Student: The target is bacterial ferrous iron transport protein A: MALHRFRRRSRAGSDRKCPPDKPNLTQAQIDRPVLITGIDSTDQEMIDFLFTLGCFAGETITLISILADNYIIHVKGARYSIDTDLAKAILI

The starting binder is a nanobody: EVQLVESGGGVVQPGGSLRLSCAASGFAISKVIMYWYRQAAGIERELIASIFRRGRIIYVDSVKGRFTISRDNSENTMYLQMNSLRAEDTGLYYCATALSPDRPDDFVWGQGTLVTVSS

Structure prediction before any mutation:
């Protein structure tokens, strides 16, 4: 059974066409390390790239800043500038 | 035979520029993500830039705005234009890619080209 569906976000009659929302990196607090819970993408190229950075479930990531639609992240001892689509793929 | 060959390294003064090349053979660079890594003495290799099949480009923060990755698919060659070089950019520069669809740990590496930034 879906959790508690009914009055979640003041959307009346809410059977939504969207899947349940999970937080992603764009919603992270700046300078607060968080654990990655998964990668939400059907684009294998994006998934492979994120694994190369060390962005996979159980790893720690920190959002450092958002600058001109670039997300500066810290992961595995390095900082990268990633775009919004990549940041949205990183679940927290 | 799959092979990556880097070239273009050398000695340059701080503030100078170099252009690195990565000539690929045995596969088409347009079909994979291509990566530039560098390694300074005593440090693990670090990813510094990548270019996706459809042209998305990612940089490590410390080089963004100074380095430009590009490719010429007809020459099967990737480039790294390095401007405003600093002493901390000194290191061995490698290009790399993963050809196996199975796992990222199946990287093919070049032999590297040495960049030395010294006054």
């Amino acid at each position: 059974m879906a959790l508690h569906r009914f009055r979640r976000r003041s959307r009346a009659g809410s059977d939504r066409k969207c899947p349940p929302d999970k937080p992603n990196l764009t919603q992270a607090q700046i300078d607060r390390p968080v654990l990655i819970t998964g990668i939400d993408s059907t684009d294998q190229e994006m998934i492979d790239f994120l694994f190369t950075l060390g962005c996979f479930a159980g790893e720690t990531i920190t959002l450092i800043s958002i600058l001109a639609d670039n997300y500066i992240i810290h992961v595995k001892g390095a900082r990268y500038s990633i775009d919004t689509d990549l940041a949205k793929a990183i679940l927290i | 035979e799959v092979q990556l060959v880097e070239s273009g390294g050398g000695v340059v003064q701080p503030g100078g520029s170099l252009r690195l090349s990565c000539a690929a053979s045995g596969f088409a660079i347009s079909k994979v993500i291509m990566y530039w890594y560098r390694q300074a003495a005593g440090i693990e290799r670090e990813l510094i830039a990548s270019i996706f099949r459809r042209g998305r480009i990612i940089y490590v923060d410390s080089v963004k705005g100074r380095f430009t990755i590009s490719r010429d698919n007809s020459e099967n060659t990737m480039y790294l234009q390095m401007n405003s070089l600093r002493a901390e950019d000194t290191g061995l520069y490698y290009c790399a890619t993963a050809l196996s669809p199975d796992r990222p740990d199946d990287f093919v590496w070049g032999q590297g080209t040495l960049v030395t930034v010294s006054s």

Where do they meet?

Tutor: The structures and binding effects here are all computed predictions, plausible but unmeasured. Numbering is sequential along each chain, with no antibody scheme.

The target offers a helical face carrying E45, M46, F49, F51 and T52, a strand from R79 to D83, and nearby D85 and L86. Binder I33 and Y35 in CDR1, with F52 and I58 in CDR2, surround target F49. Binder R53 pairs with target E45, and binder R56 with target D83 and D85. Binder Y59 and D61 make backbone hydrogen bonds to the strand, while CDR3 rests against target F51 and T52.

Student: Each round changes the best binder so far, the parent. Could you say whether I58V is favourable for binding?

Tutor: Yes, it is predicted to be very favourable, and it becomes the parent. Isoleucine touches target F49, I82 and L86, whereas valine keeps only F49, and binder Y35 loses its hydrogen bond to target T52. Those losses don't explain the gain, though a smaller side chain may fit a tight space more comfortably.

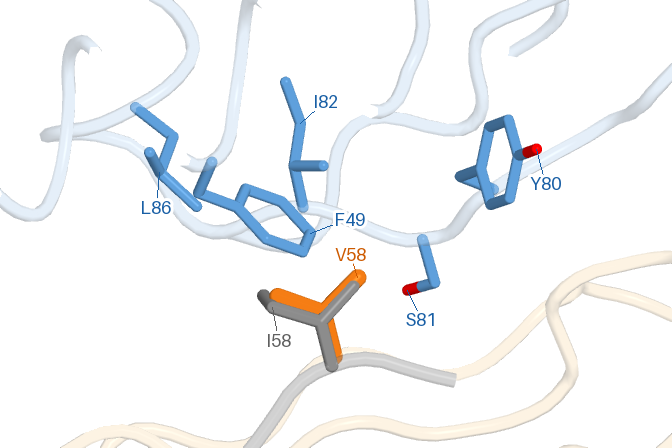
I58V, with the old side chain gray, the new one orange, and target F49, Y80, S81, I82 and L86 blue. Dashes in these pictures mark polar contacts in a single prediction; the description keeps to bonds found in a majority of the models.

Student: Would Y35R+R54K+Y59V hurt how the binder sticks?

Tutor: Yes, it's predicted to hurt badly. R35 still touches target F49 but trades packing against T52 for a hydrogen bond. Binder position 54 has no steady contact either way. V59 keeps the backbone bond to target S81, while neighbouring V60 leaves target Y80. No single change can take the blame.

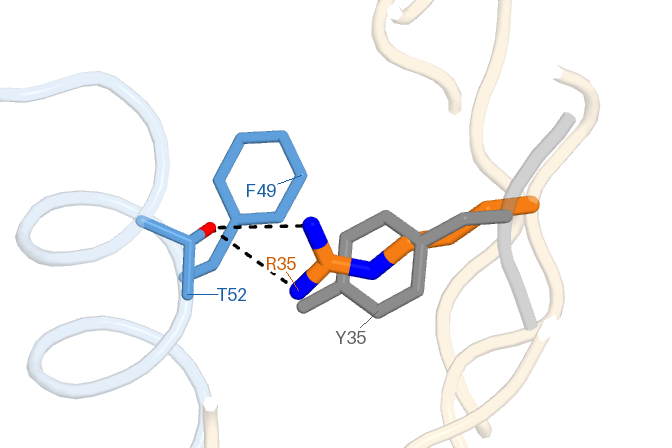
Y35R beside target F49 and T52.

Student: Does the I33L variant enhance binding?

Tutor: Yes, modelled binding improves, and L33 is carried forward. Both side chains lie against target E45 and F49, and binder Y35 regains its hydrogen bond to target T52. Leucine branches farther from the backbone, which may suit this surface better.

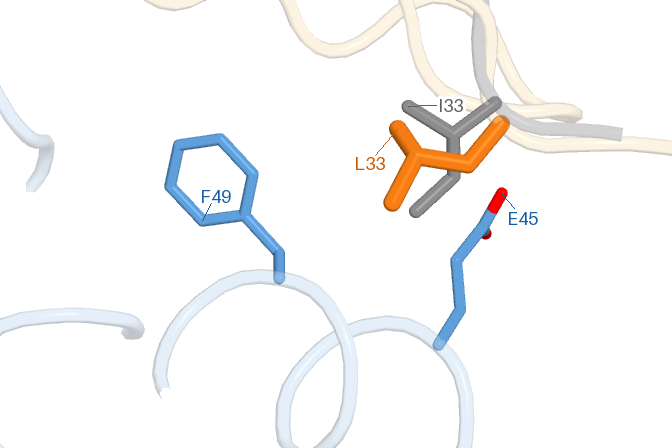
I33L beside target E45 and F49.

Student: Is R53N a favourable change?

Tutor: No, the prediction is unfavourable. Asparagine keeps this CDR2 position's packing and backbone hydrogen bond with target E45, but being neutral it cannot keep the salt bridge. That is the likely cost, although binder F52 also loses a contact the parent has with target M46.

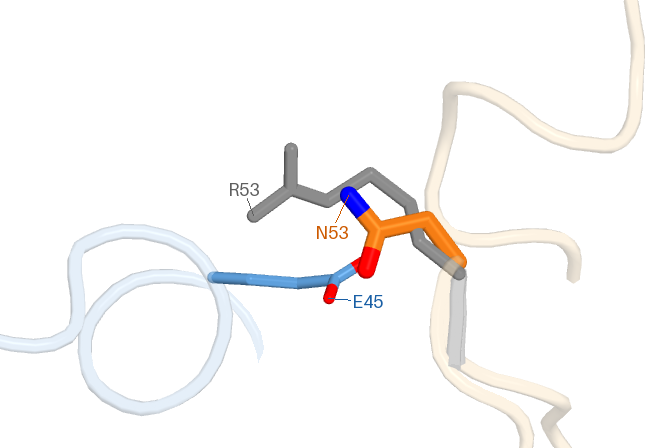
R53N next to target E45.

Student: Would F52M hurt binding?

Tutor: Yes, it's expected to hurt. The parent's phenylalanine covers target E45, M46 and F49, and methionine misses M46. A flexible chain may fill this patch less well than a flat ring.

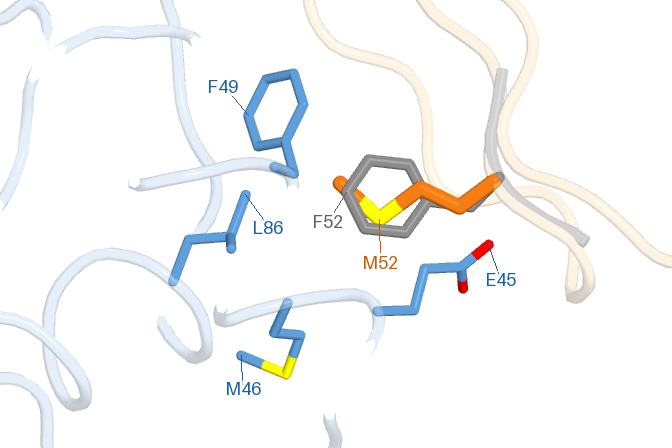
F52M among target E45, M46, F49 and L86.

Student: Does L33R+S100D+D105L enhance binding?

Tutor: Yes, predicted binding improves, making this the new parent. R33 keeps leucine's packing and adds a salt bridge to target E45 and a hydrogen bond to its backbone. In CDR3, position 100 has no steady contact before or after, while L105 touches target F51 and T52, where aspartate reaches only F51. Binder L47 gains target F49, and binder R56 gains target M46 but loses its D85 bridge. Both the charge pairing and the greasier CDR3 could help, but this round doesn't separate them.

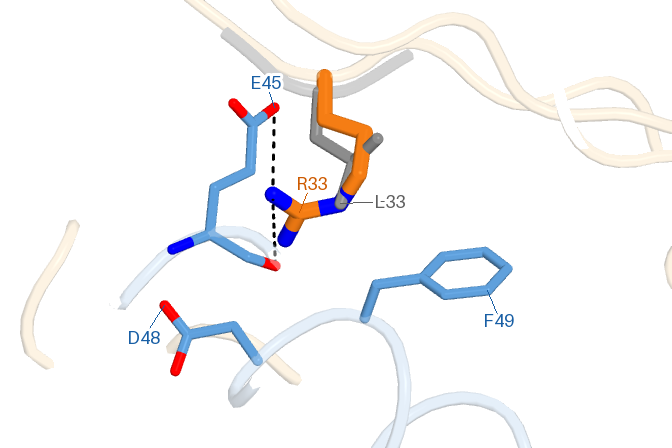
L33R with target E45, D48 and F49.

Student: Could you say whether R33N is favourable?

Tutor: No, it is computed to be strongly unfavourable. Asparagine still bonds to the backbone of target E45, but gives up the salt bridge and the contact with target F49. Arginine seems to do two jobs, packing with its long stem and pairing with its charged tip.

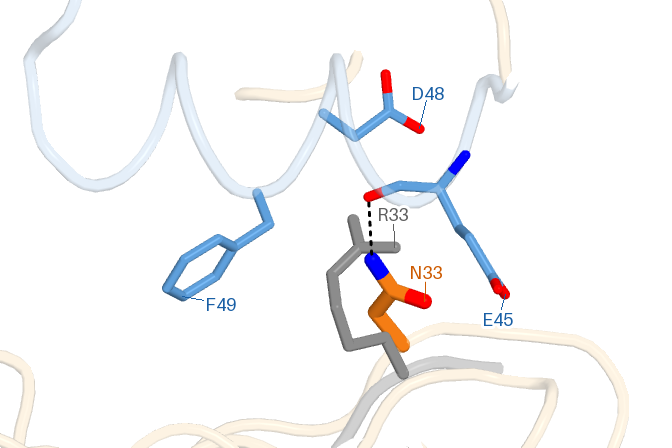
R33N with target E45, D48 and F49.

Student: Would R56L weaken the binder's hold?

Tutor: Yes, a large loss is predicted. The parent's R56 lies against target M46 and L86 and forms a salt bridge with D83. Leucine keeps only L86, suggesting that a hydrophobic side chain alone is inadequate beside this acidic patch.

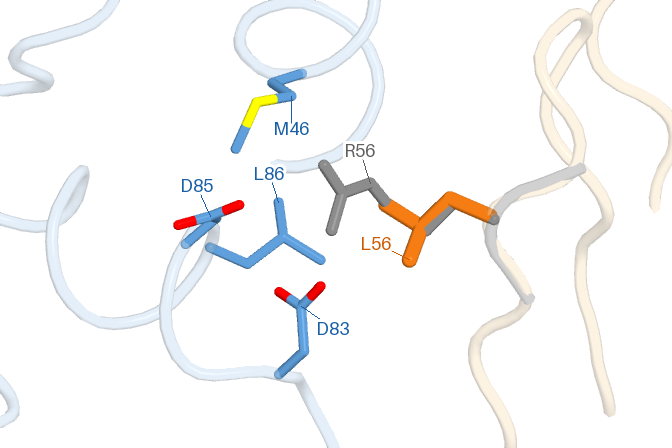
R56L near target M46, D83, D85 and L86.

Student: Does the R33Y variant improve binding?

Tutor: No, it sharply reduces modelled binding. Tyrosine touches target E45 and gains packing and a hydrogen bond at D48, but loses F49 and both polar links to E45. Binder L105 also comes off target F51. The new contacts apparently cannot replace the old.

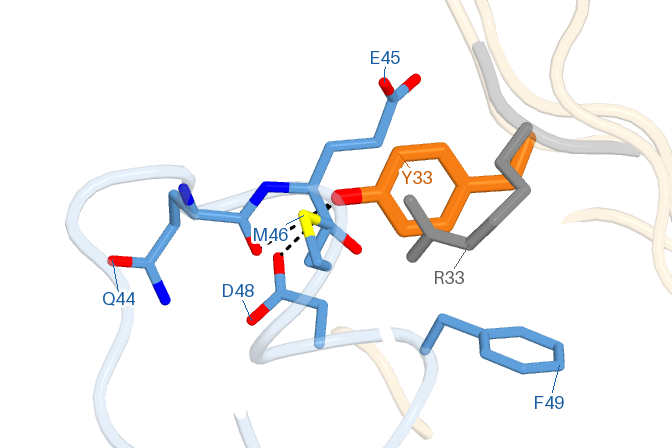
R33Y among target Q44, E45, M46, D48 and F49.

Student: Is R56N+Y59F+L105V favourable?

Tutor: No, it is predicted to be far worse. N56 has just a hydrogen bond to target D83 in place of the salt bridge and packing. F59 keeps the backbone bond to target S81, and V105 still touches target F51 and T52, though binder F107 loses T52. Given R56L, losing the arginine is a reasonable suspect, but the other changes may contribute.

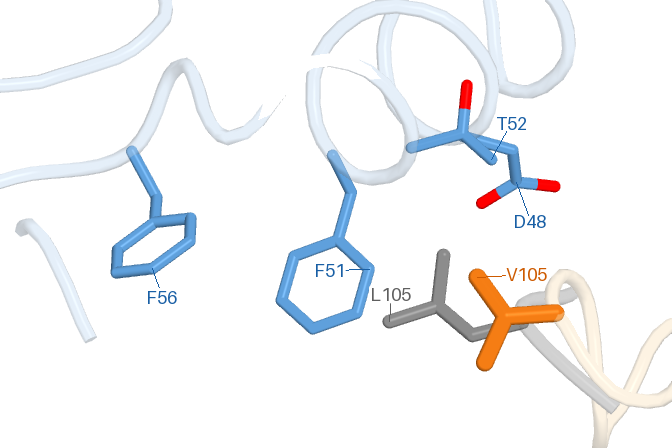
L105V with target D48, F51, T52 and F56.

Student: Would R56H hurt?

Tutor: Yes, it's expected to hurt a great deal. Histidine keeps target M46 but loses L86 and the D83 salt bridge. It is shorter than arginine and mostly uncharged, so it probably cannot span the patch or pair with the acid.

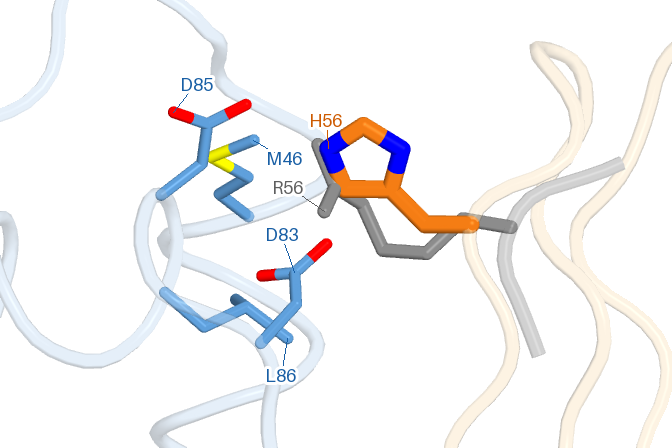
R56H near target M46, D83, D85 and L86.

Student: Does V58R enhance binding?

Tutor: No, predicted binding falls steeply. Valine sits against target F49, but the variant cannot be placed reliably, so its contacts are unknown. A long, charged residue may overcrowd a spot where even isoleucine fares worse than valine.

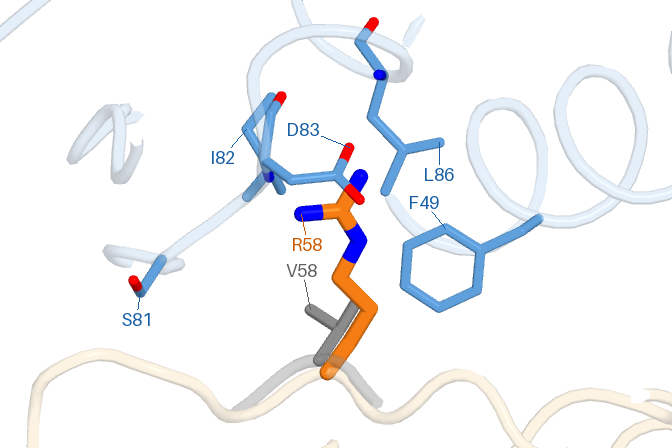
V58R laid onto the parent's pose, with target F49, S81, I82, D83 and L86.

Student: Could you say whether Y35S is favourable?

Tutor: It is predicted to be about neutral, so the parent stays. Serine gives up tyrosine's contacts with target F49 and T52, and binder R33 loses its polar links to target E45, while binder R56 regains the bridge to target D85. These shifts may offset each other, but they caution against treating the R33 salt bridge as indispensable.

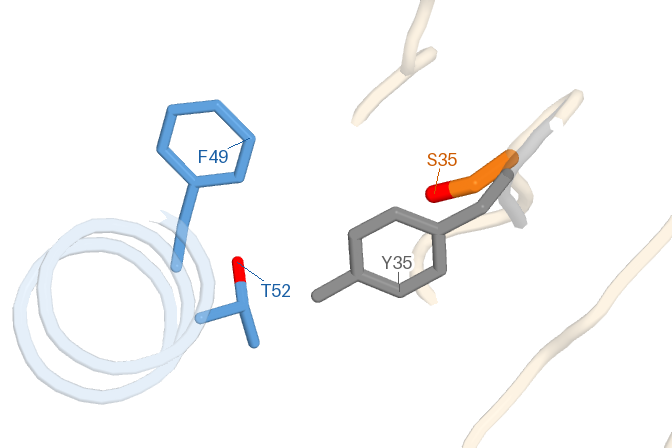
Y35S beside target F49 and T52.

Student: Would F52W hurt how the binder sticks?

Tutor: Yes, it's predicted to hurt. Tryptophan keeps target E45, M46 and F49 and adds L86. However, binder S50 loses target F49 and binder R56 loses target M46, so the larger ring may gain its contact by displacing its neighbours.

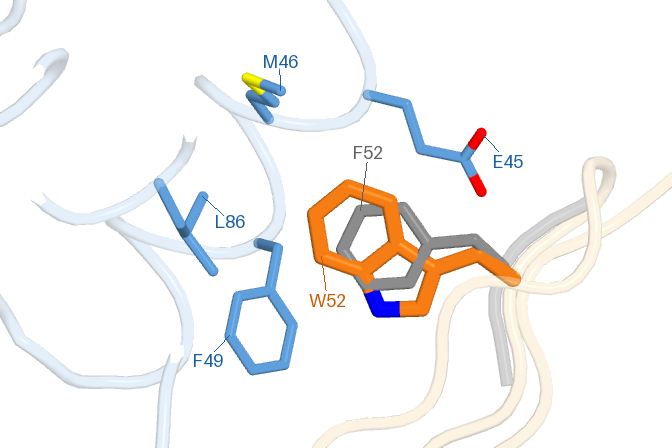
F52W among target E45, M46, F49 and L86.

Student: Does the F52Y variant enhance binding?

Tutor: No, computed binding is much weaker. No trustworthy arrangement emerges to compare with phenylalanine's contacts. Tyrosine adds only a hydroxyl, which might lack room or a polar partner near target M46 and F49.

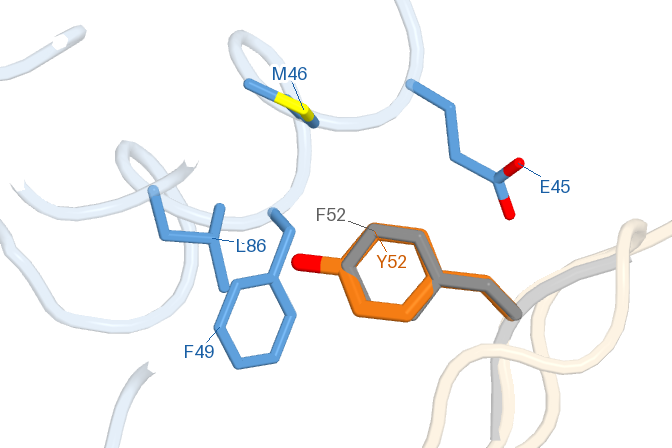
F52Y laid onto the parent's pose, with target E45, M46, F49 and L86.

Student: Is Y35T+F52A+R56Y a favourable combination?

Tutor: No, it is strongly unfavourable in the prediction. T35 loses steady contact, A52 loses target M46, and binder R33 leaves target E45. Y56 hydrogen-bonds to target D43 and touches M46, F49 and L86, but lacks the D83 bridge. The outcome agrees with other changes at binder positions 52 and 56, without isolating either.

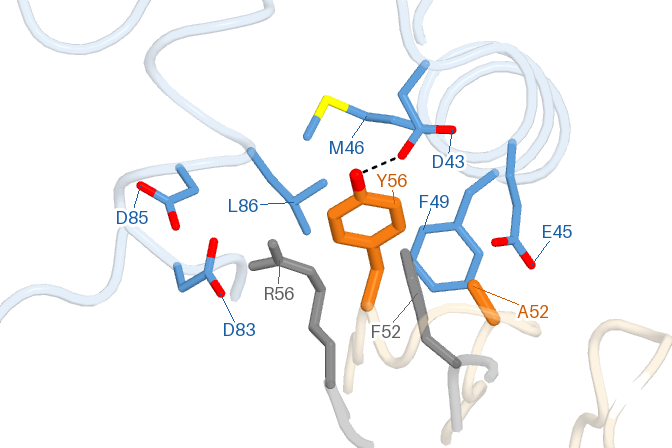
R56Y and F52A with target D43, E45, M46, F49, D83, D85 and L86.

Student: Would Y35H hurt binding?

Tutor: No, no real effect is predicted, and the parent is kept. Histidine holds on to target F49 and lets go of T52, while binder R56 again picks up target D85. Together with Y35S, this suggests the tyrosine is replaceable.

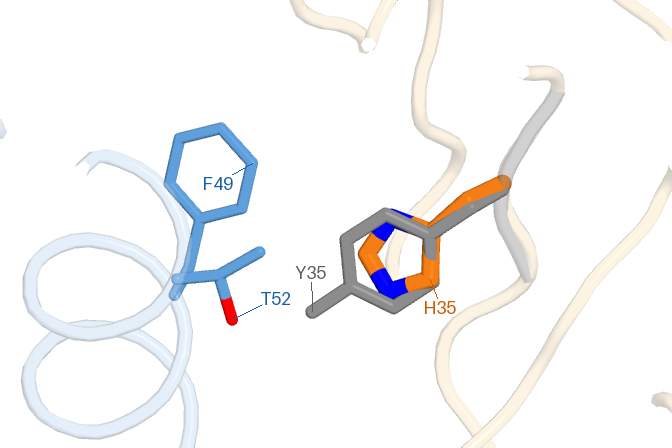
Y35H beside target F49 and T52.

Student: Does R56G enhance binding?

Tutor: No, it is expected to reduce binding greatly. The variant has no dependable placement on the target. Glycine has no side chain, so arginine's packing with target M46 and L86 and its bridge to D83 presumably vanish together.

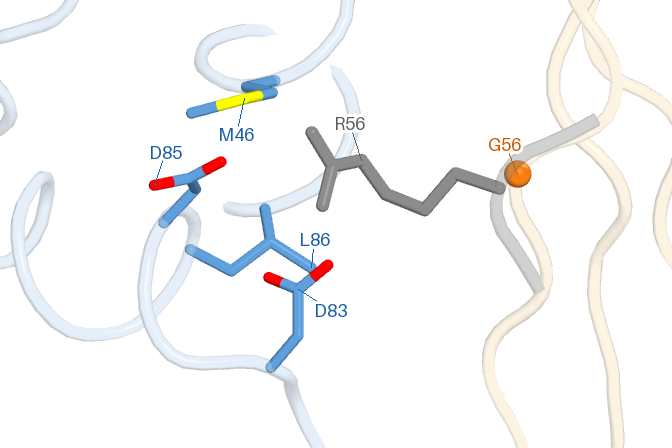
R56G laid onto the parent's pose, with target M46, D83, D85 and L86.

Student: Which design comes out best overall?

Tutor: The one carrying I33R+I58V+S100D+D105L relative to the start. It is predicted to bind far better than the starting binder, with a confidently modelled interface.

Its sequence is: EVQLVESGGGVVQPGGSLRLSCAASGFAISKVRMYWYRQAAGIERELIASIFRRGRIVYVDSVKGRFTISRDNSENTMYLQMNSLRAEDTGLYYCATALDPDRPLDFVWGQGTLVTVSS

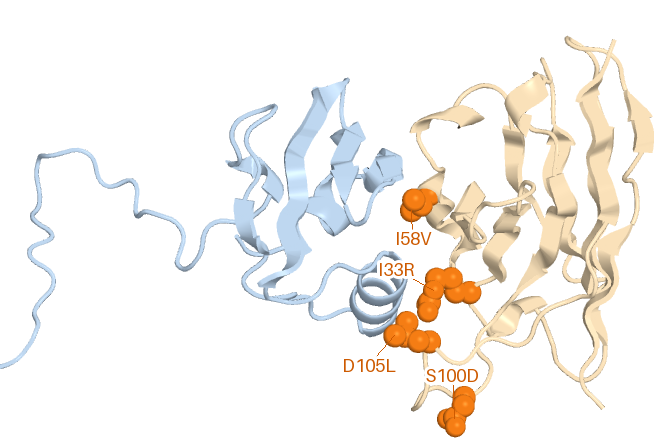
The whole final complex, with the target pale blue, the binder pale orange and the side chains that differ from the start as orange spheres.

Student: So what does this target want from a binder?

Tutor: The predictions favour closely fitted packing around target F49, flanked by arginines that meet the target's acids. For the packing, that means a small valine at binder position 58 and phenylalanine at 52. For the charges, it means binder R33 and R53 facing target E45, and binder R56 reaching target D83 while lying against M46 and L86.

The favoured design also keeps backbone bonds from binder Y59 and D61 to target S81 and R79, and sets binder L105 against target F51 and T52, although the separate worth of these contacts is untested. Binder position 35 is more forgiving, accepting serine or histidine.

The predictions argue against replacing those arginines, enlarging position 58, or making position 52 more flexible, bulkier or more polar. At 52 and 58, a side chain that touches more of the target can still fare worse, so fit appears to matter more than added contact.